The target is a DUF6950 family protein from Sedimenticola selenatireducens.

Target sequence: MMRLDGWEKRLMELLQAAHDRPFEWGNHDCALFAAAGVLAITGNDVAADVRGHYSSAKGALKVLKTLGMADLESATTHLLGNPVDTRLAGRGDVVLVETANGPTLAICAGIYAFAPGEKGSIAMARHAWRNAWKVG

Starting nanobody, numbered sequentially along the chain: QVQLVETGGGLVQPGGSLRLSCTASGFIFKSYFMTWYRQAPGKQRELVAVIFRNAGTTNYTDSVRGRFTISRDNTKNMVYLQMNSLKPEDTAVYYCNVGLRSSWGQGTQVTVSS

Modelled complex:
């Protein structure tokens, strides 16, 4: 995958539009938000096959199983390639963040990475990042 | 209505090869990921291979990785499974499916026996 011209503006617009958008399984969750970032940057929709086809945590796990994926980290590696050190993550890259509710995907925006939360986007600082994938 | 027809099964010796075909109709084929599953007697149906709508992206169960190749032809609405280095453990009825659909066709029998 290659980054398209104008990716910076499209990423900024995605992050701005997501700011107040609440978490929703199958439409706006950590995996689908990360995939929306990849789409904005590269033009490739890595979640096209599953968006809108589940509505719960259990449904999301069934989707992973149907695609032969053990977990989010494995799925992300399969779609984006081998992970890199989190210190190499820059704007638009995808990171895995350890949280109290388990691992979650987020879009790196520099100092922070963002993921959907109950009332809108949640910012997560670099010290919490456990893995990173280059986008493009 | 969605129709998926599996063909190409048969009897083959260990180490042999077979190519399975899946003919699809009743949906916009290029818009969906496609799968092959198999079911051996007395066992649960298991995933064999996945091909995403982008034909460059695939996944395989570990027992067939390196031996089986899934492919698709979006102009002919076909999915293929090239099976090489076949083993007796590959004996099963093979099914194709589309996306997250939970209905199954008749499948095609593959029997690997000396």
């Amino acid at each position: 995958m290659m980054r398209l011209d104008g990716w910076e503006k499209r990423l900024m617009e995605l992050l701005q539009a997501a700011h107040d958008r609440p978490f929703e399984w199958g439409n706006h969750d950590c995996a689908l938000f990360a995939a929306a970032g990849v789409l904005a940057i590269t033009g490739n929709d890595v979640a096209a096959d599953v968006r809108g086809h589940y509505s719960s945590a259990k449904g999301a796990l069934k989707v992973l199983k149907t695609l032969g994926m053990a977990d989010l980290e494995s799925a992300t590696t399969h779609l984006l390639g081998n992970p890199v050190d989190t210190r190499l993550a820059g704007r638009g890259d995808v990171v895995l963040v350890e949280t109290a509710n388990g691992p979650t995907l987020a879009i790196c925006a520099g100092i922070y990475a963002f993921a959907p939360g109950e009332k809108g986007s949640i910012a997560m600082a670099r010290h919490a990042w456990r893995n990173a994938w280059k986008v493009g | 209505q969605v129709q998926l027809v599996e063909t190409g099964g048969g009897l083959v010796q260990p180490g042999g090869s077979l190519r399975l075909s899946c003919t699809a109709s009743g949906f916009i084929f290029k818009s969906y990921f496609m799968t092959w599953y198999r079911q051996a007697p007395g066992k649960q149906r298991e995933l064999v291979a996945v091909i995403f709508r982008n034909a460059g992206t695939t996944n395989y169960t570990d027992s067939v990785r390196g031996r089986f190749t899934i492919s698709r032809d979006n102009t002919k609405n076909m999915v293929y499974l090239q099976m090489n280095s076949l083993k007796p453990e590959d004996t099963a009825v093979y099914y194709c499916n589309v996306g997250l659909r939970s209905s199954w066709g008749q499948g095609t029998q593959v029997t690997v026996s000396s």

Every structure and binding outcome here comes from prediction, and nothing has been measured.

## Round 1: positions 58 and 99

Thr58→Ser in the nanobody's CDR2, together with Gly99→Ile in CDR3, is expected to reduce affinity. In the starting design, the backbone of Thr58 hydrogen bonds to the target's His78, and Gly99 only grazes target Thr66. The double mutant cannot be placed on the target with confidence. Isoleucine may be too bulky for a spot that held no side chain, but the two mutations cannot be separated here. The starting design remains the incumbent.

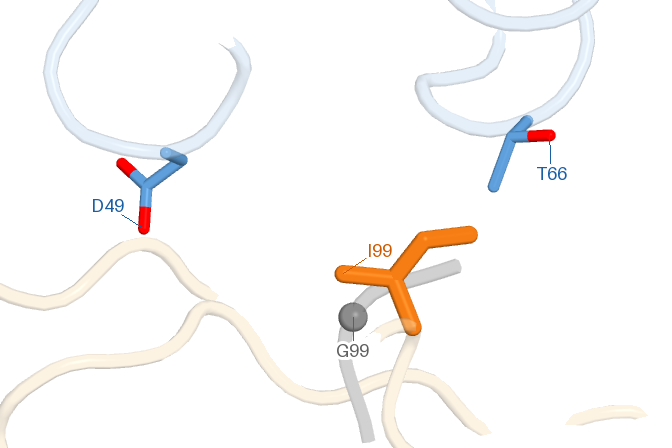
Gly99→Ile near target Asp49 and Thr66, with the variant laid onto the earlier pose, the old residue in gray, the new one in orange and the target in blue. Throughout, dashed lines are the polar contacts of just the one model drawn; only those that persist from model to model count as bonds in the text.

## Round 2: positions 32 and 57

Tyr32→His in CDR1 and Thr57→Asn in CDR2 are together predicted to be helpful. Residue 32 just brushes target Asp49, whether it is tyrosine or histidine. Thr57 has only glancing contact with the target's helical His78 and Leu79, whereas the longer Asn57 hydrogen bonds to His78. That bond is a plausible source of the gain, though neither mutation is tested alone. Both carry forward.

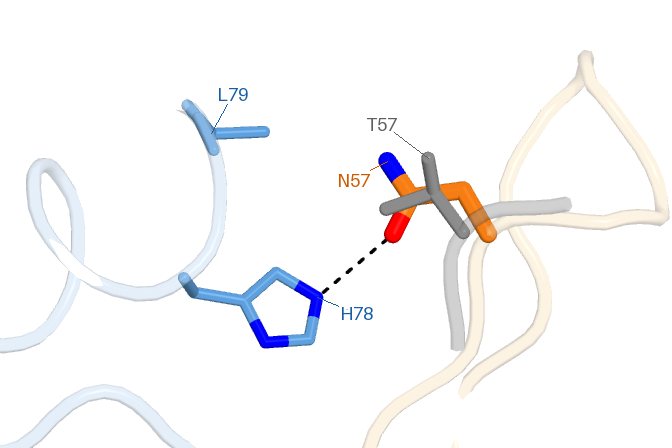
Thr57→Asn beside target His78 and Leu79.

## Round 3: position 58

The model predicts Thr58→Ile to be harmful. Isoleucine keeps threonine's β-branching but trades the hydroxyl for more hydrocarbon, and the complex no longer has a reliable pose. Since Thr58 bonds to target His78 through its main chain, the contacts do not explain why the side chain matters. The incumbent keeps threonine.

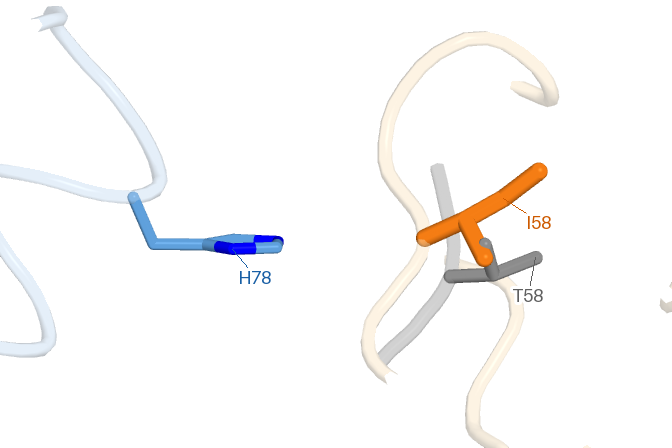
Thr58→Ile with target His78.

## Round 4: position 52

Phe52→Met, in CDR2, is expected to reduce affinity sharply. The incumbent's phenyl ring rests against target Leu67 and Asp49, and with methionine no trustworthy complex emerges. Methionine is also hydrophobic, so the likely loss is shape: a flexible chain cannot offer Leu67 the same flat, rigid face. Phe52 stays.

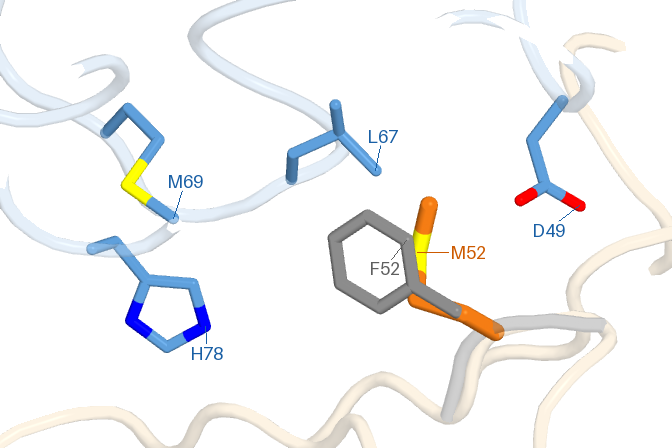
Phe52→Met among target Asp49, Leu67, Met69 and His78.

## Round 5: position 53

With Arg53→Gly, the next residue along CDR2, the prediction is for reduced affinity. Arg53 lies along target loop residues Ala48 and Asp49. Its side chain hydrogen bonds to the Ala48 backbone, and its own backbone bonds to Asp49. The glycine variant's placement is uncertain, probably because it removes the side-chain contacts and may also loosen the CDR. The incumbent is unchanged.

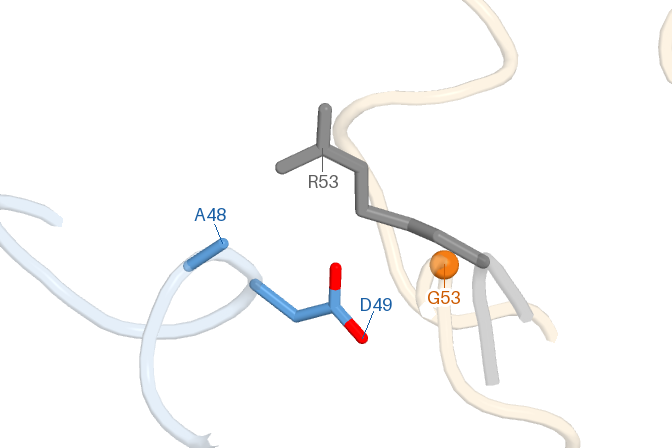
Arg53→Gly next to target Ala48 and Asp49.

## Round 6: position 52

Phe52→Tyr is predicted to be very harmful. The ring that meets target Leu67 and Asp49 gains only a hydroxyl, yet the model can no longer settle on a binding mode. Presumably the site lacks either room or a polar partner for that group. Taken with methionine, this suggests a close fit to phenylalanine itself, which is retained.

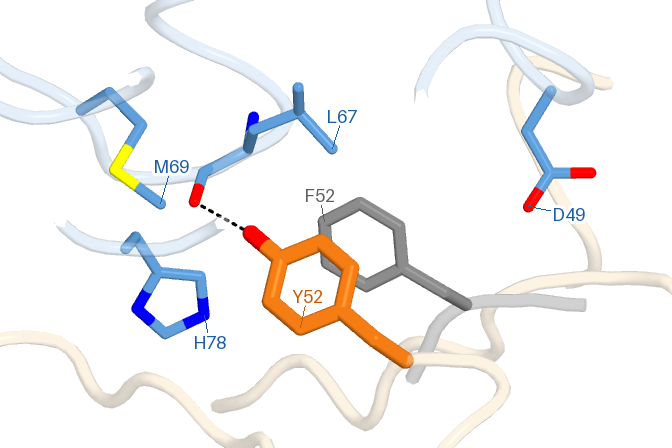
Phe52→Tyr with target Asp49, Leu67, Met69 and His78 around it.

## Round 7: position 100

Leu100→Tyr, in CDR3, is expected to enhance affinity greatly. Leucine sits against the target's helical Val63 and Thr66 and against His53 in a loop. Tyrosine keeps those contacts and adds a hydrogen bond to the backbone of target Asp49. It seems to suit the site because the ring covers the same surface while carrying a hydroxyl out to a polar partner. This variant becomes the incumbent.

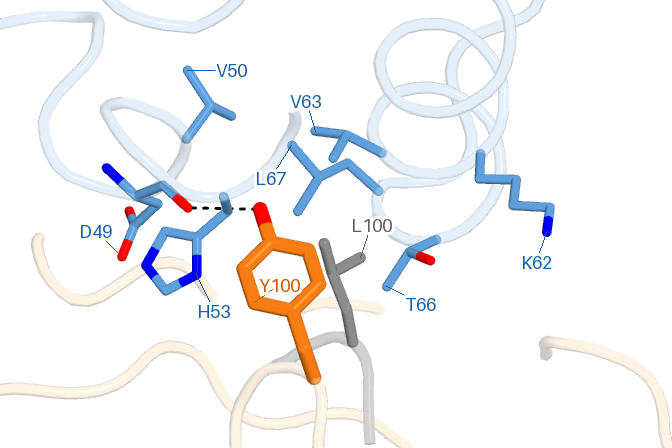
Leu100→Tyr among target residues including Asp49, His53, Val63 and Thr66.

## Round 8: position 57

Asn57→Leu is predicted to be helpful. The hydrogen bond to target His78 disappears, and the leucine instead nestles against target Leu79. The two side chains are similar in shape, so the gain probably reflects chemistry: burying nonpolar surface can be worth more than a hydrogen bond that must compete with water. Leu57 joins His32 and Tyr100 in the incumbent.

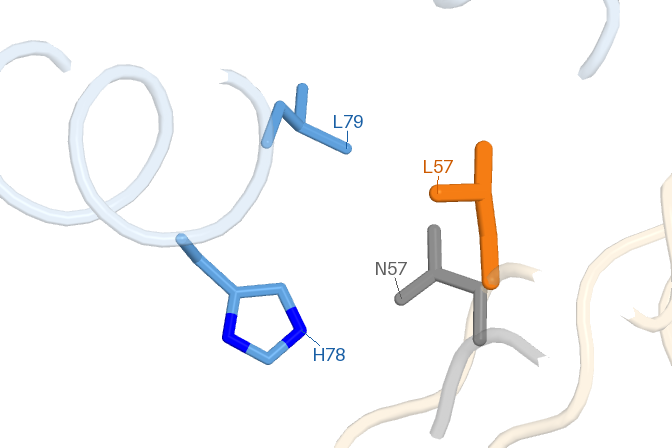
Asn57→Leu beside target His78 and Leu79.

## Round 9: positions 53 and 54

A large drop in affinity is expected from the CDR2 pair Arg53→Met and Asn54→Tyr. In this incumbent, Arg53 forms a salt bridge with target Asp49 on top of its hydrogen bonds and packing, while Asn54 scarcely reaches target Asn44. The variant has no dependable pose. Methionine is long but lacks arginine's charge and side-chain hydrogen bond donors, which could account for the loss, although the bulky tyrosine may contribute. Neither mutation is kept.

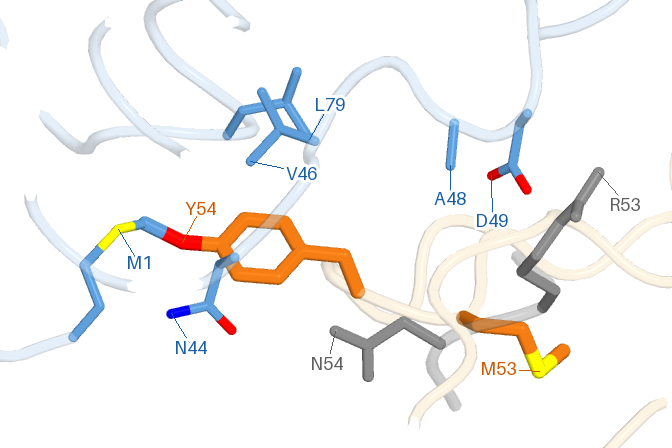
Arg53→Met and Asn54→Tyr near target residues including Asn44, Ala48 and Asp49.

## Round 10: positions 33 and 100

Combining Phe33→Ile in CDR1 with Tyr100→Pro in CDR3 is predicted to be severely harmful. Phe33 spans the target's Asp49, Thr66 and Leu67, and Tyr100 meets an overlapping patch while bonding to the Asp49 backbone. Without both rings, the nanobody cannot be positioned reliably. Isoleucine offers less surface, and proline both lacks the hydroxyl and constrains the loop, so either could be responsible. The incumbent stands.

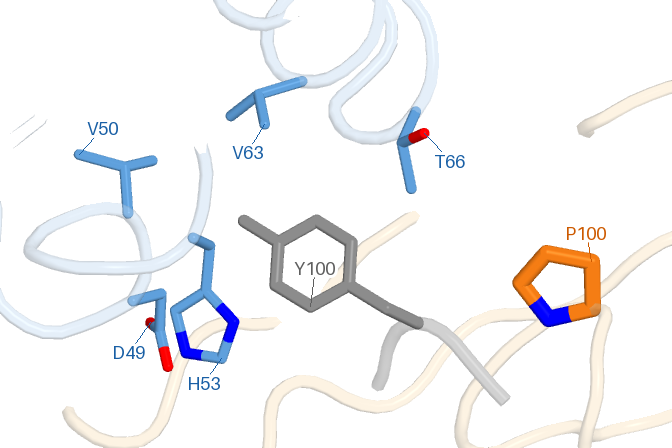
Tyr100→Pro laid onto the earlier pose, near target Asp49, His53, Val63 and Thr66.

## Round 11: positions 52 and 57

Phe52→Val with Leu57→Ile is expected to reduce affinity substantially. In the incumbent, each of these CDR2 residues leans on a target leucine, Phe52 on Leu67 and Leu57 on Leu79. Both replacements are nonpolar but β-branched, and the resulting pose is uncertain. Earlier rounds make the lost phenyl ring a suspect, but Ile57 is not tested by itself. Both mutations are dropped.

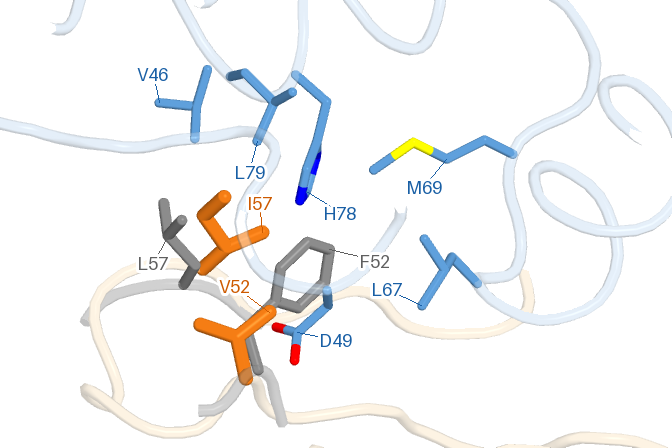
Leu57→Ile and Phe52→Val laid onto the earlier pose, with target residues including Leu67, His78 and Leu79.

## Round 12: position 58

On its own, Thr58→Ser is predicted to be harmful. The backbone hydrogen bond to target His78 survives, and the nanobody's Asn59 even picks up a contact with target Met69, so the contacts do not account for the decline. Threonine's combination of methyl and hydroxyl may help hold the local backbone in shape, which would fit both serine and isoleucine falling short. Thr58 remains.

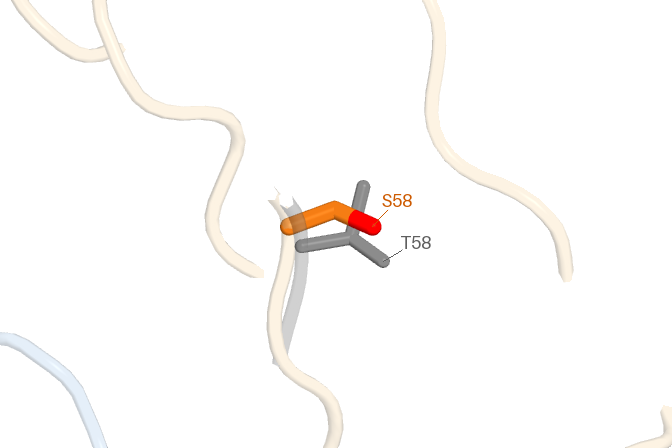
Thr58→Ser, with no target residue close enough to be drawn.

## Round 13: position 100

Tyr100→Leu, a return to the starting residue, is expected to reduce affinity steeply. Leucine still touches target His53, Val63 and Thr66, but the hydrogen bond to the Asp49 backbone is gone. This mirrors round 7, now with Leu57 present, and points to that bond as the main difference, though the ring's shape may also count. The incumbent keeps Tyr100.

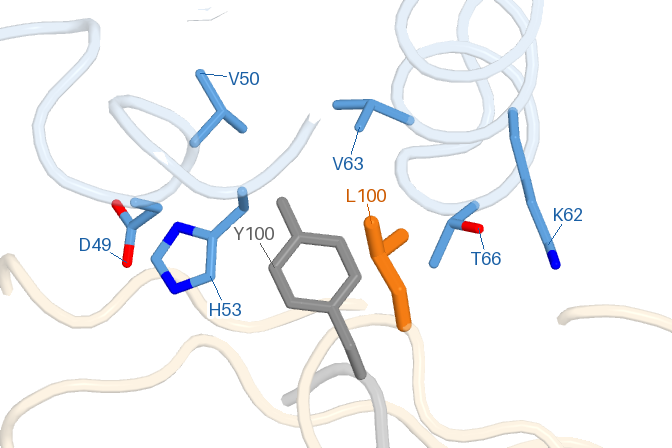
Tyr100→Leu among target residues including Asp49, His53, Val63 and Thr66.

## Round 14: position 58

For Thr58→Arg, the predicted effect is strongly harmful. The incumbent's main-chain bond to target His78 could in principle survive, but the model finds no convincing arrangement for the complex. The contacts again offer no explanation. A long, charged, unbranched side chain may simply fail to support this stretch of CDR2 as threonine does, and it is not adopted.

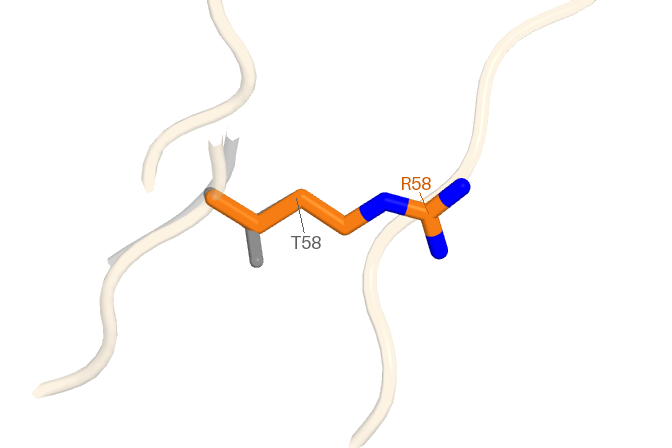
Thr58→Arg laid onto the earlier pose, with no target residue near enough to show.

## Round 15: position 59

Asn59→Ser, in CDR2, is expected to reduce affinity. The asparagine amide hydrogen bonds to the backbones of target Leu67 and Gly68, where a helix gives way to a loop, and also lies against His78. Serine keeps the bond to Leu67 but loses the others, apparently because a short side chain with a lone hydroxyl cannot bridge as far. A new contact between nanobody Leu47 and target Gly68 does not make up the difference, so Asn59 stays.

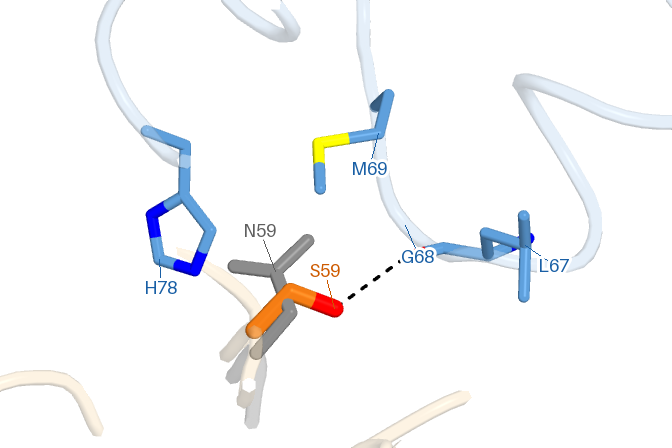
Asn59→Ser with target Leu67, Gly68, Met69 and His78.

## Round 16: positions 33 and 100

Phe33→Ala paired with Tyr100→Pro is predicted to be highly harmful. Alanine leaves only a methyl where Phe33 covered target Asp49, Thr66 and Leu67, and proline again removes the tyrosine's ring and hydrogen bond. No credible pose results. Because Pro100 accompanies both substitutions at position 33, the importance of Phe33 rests on its contacts and is never tested separately. The incumbent holds.

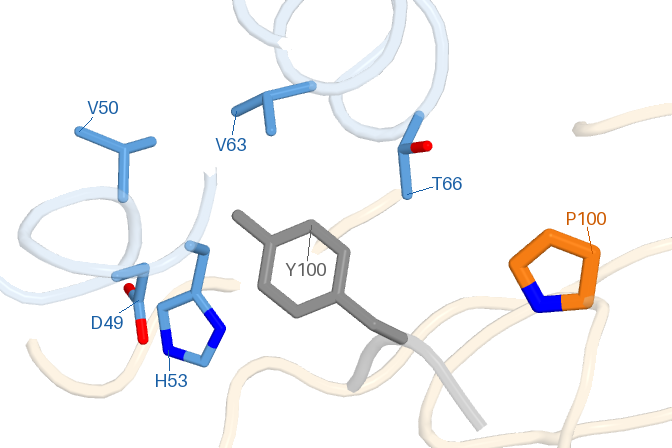
Tyr100→Pro overlaid on the earlier pose, beside target Asp49, His53, Val63 and Thr66.

## What the predictions favor

The best design is the incumbent from round 8, which differs from the start by Tyr32→His, Thr57→Leu and Leu100→Tyr. Its interface is modelled with confidence, and its predicted affinity is much higher than the starting nanobody's.

Final sequence: QVQLVETGGGLVQPGGSLRLSCTASGFIFKSHFMTWYRQAPGKQRELVAVIFRNAGLTNYTDSVRGRFTISRDNTKNMVYLQMNSLKPEDTAVYYCNVGYRSSWGQGTQVTVSS

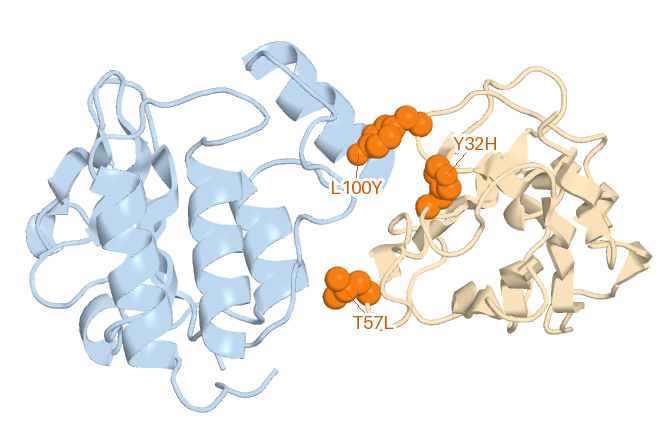
The final complex, with the target in pale blue, the nanobody in pale orange and the side chains that differ from the start as orange spheres.

The predictions favor a binder that covers the target's helical residues with nonpolar side chains and meets the nearby loops with hydrogen bonds. The nanobody's Phe33, Val50 and Phe52 gather around target Leu67, although only position 52 is varied alone. Position 100 does best with tyrosine, which lies on target His53, Val63 and Thr66 and reaches the Asp49 backbone. Position 57 prefers leucine against target Leu79 to a polar residue directed at His78.

For the polar contacts, the models favor arginine at 53, engaging target Ala48 and Asp49, and asparagine at 59, bridging the Leu67 and Gly68 backbones. Threonine is preferred at 58, even though it bonds through its main chain. His32 is peripheral, and its own contribution is unknown.

The predictions argue against replacing Phe52, even with tyrosine or methionine, and against swapping Thr58 for serine, isoleucine or arginine. They also disfavor losing the arginine side chain at 53, shortening Asn59, or giving up the tyrosine at 100.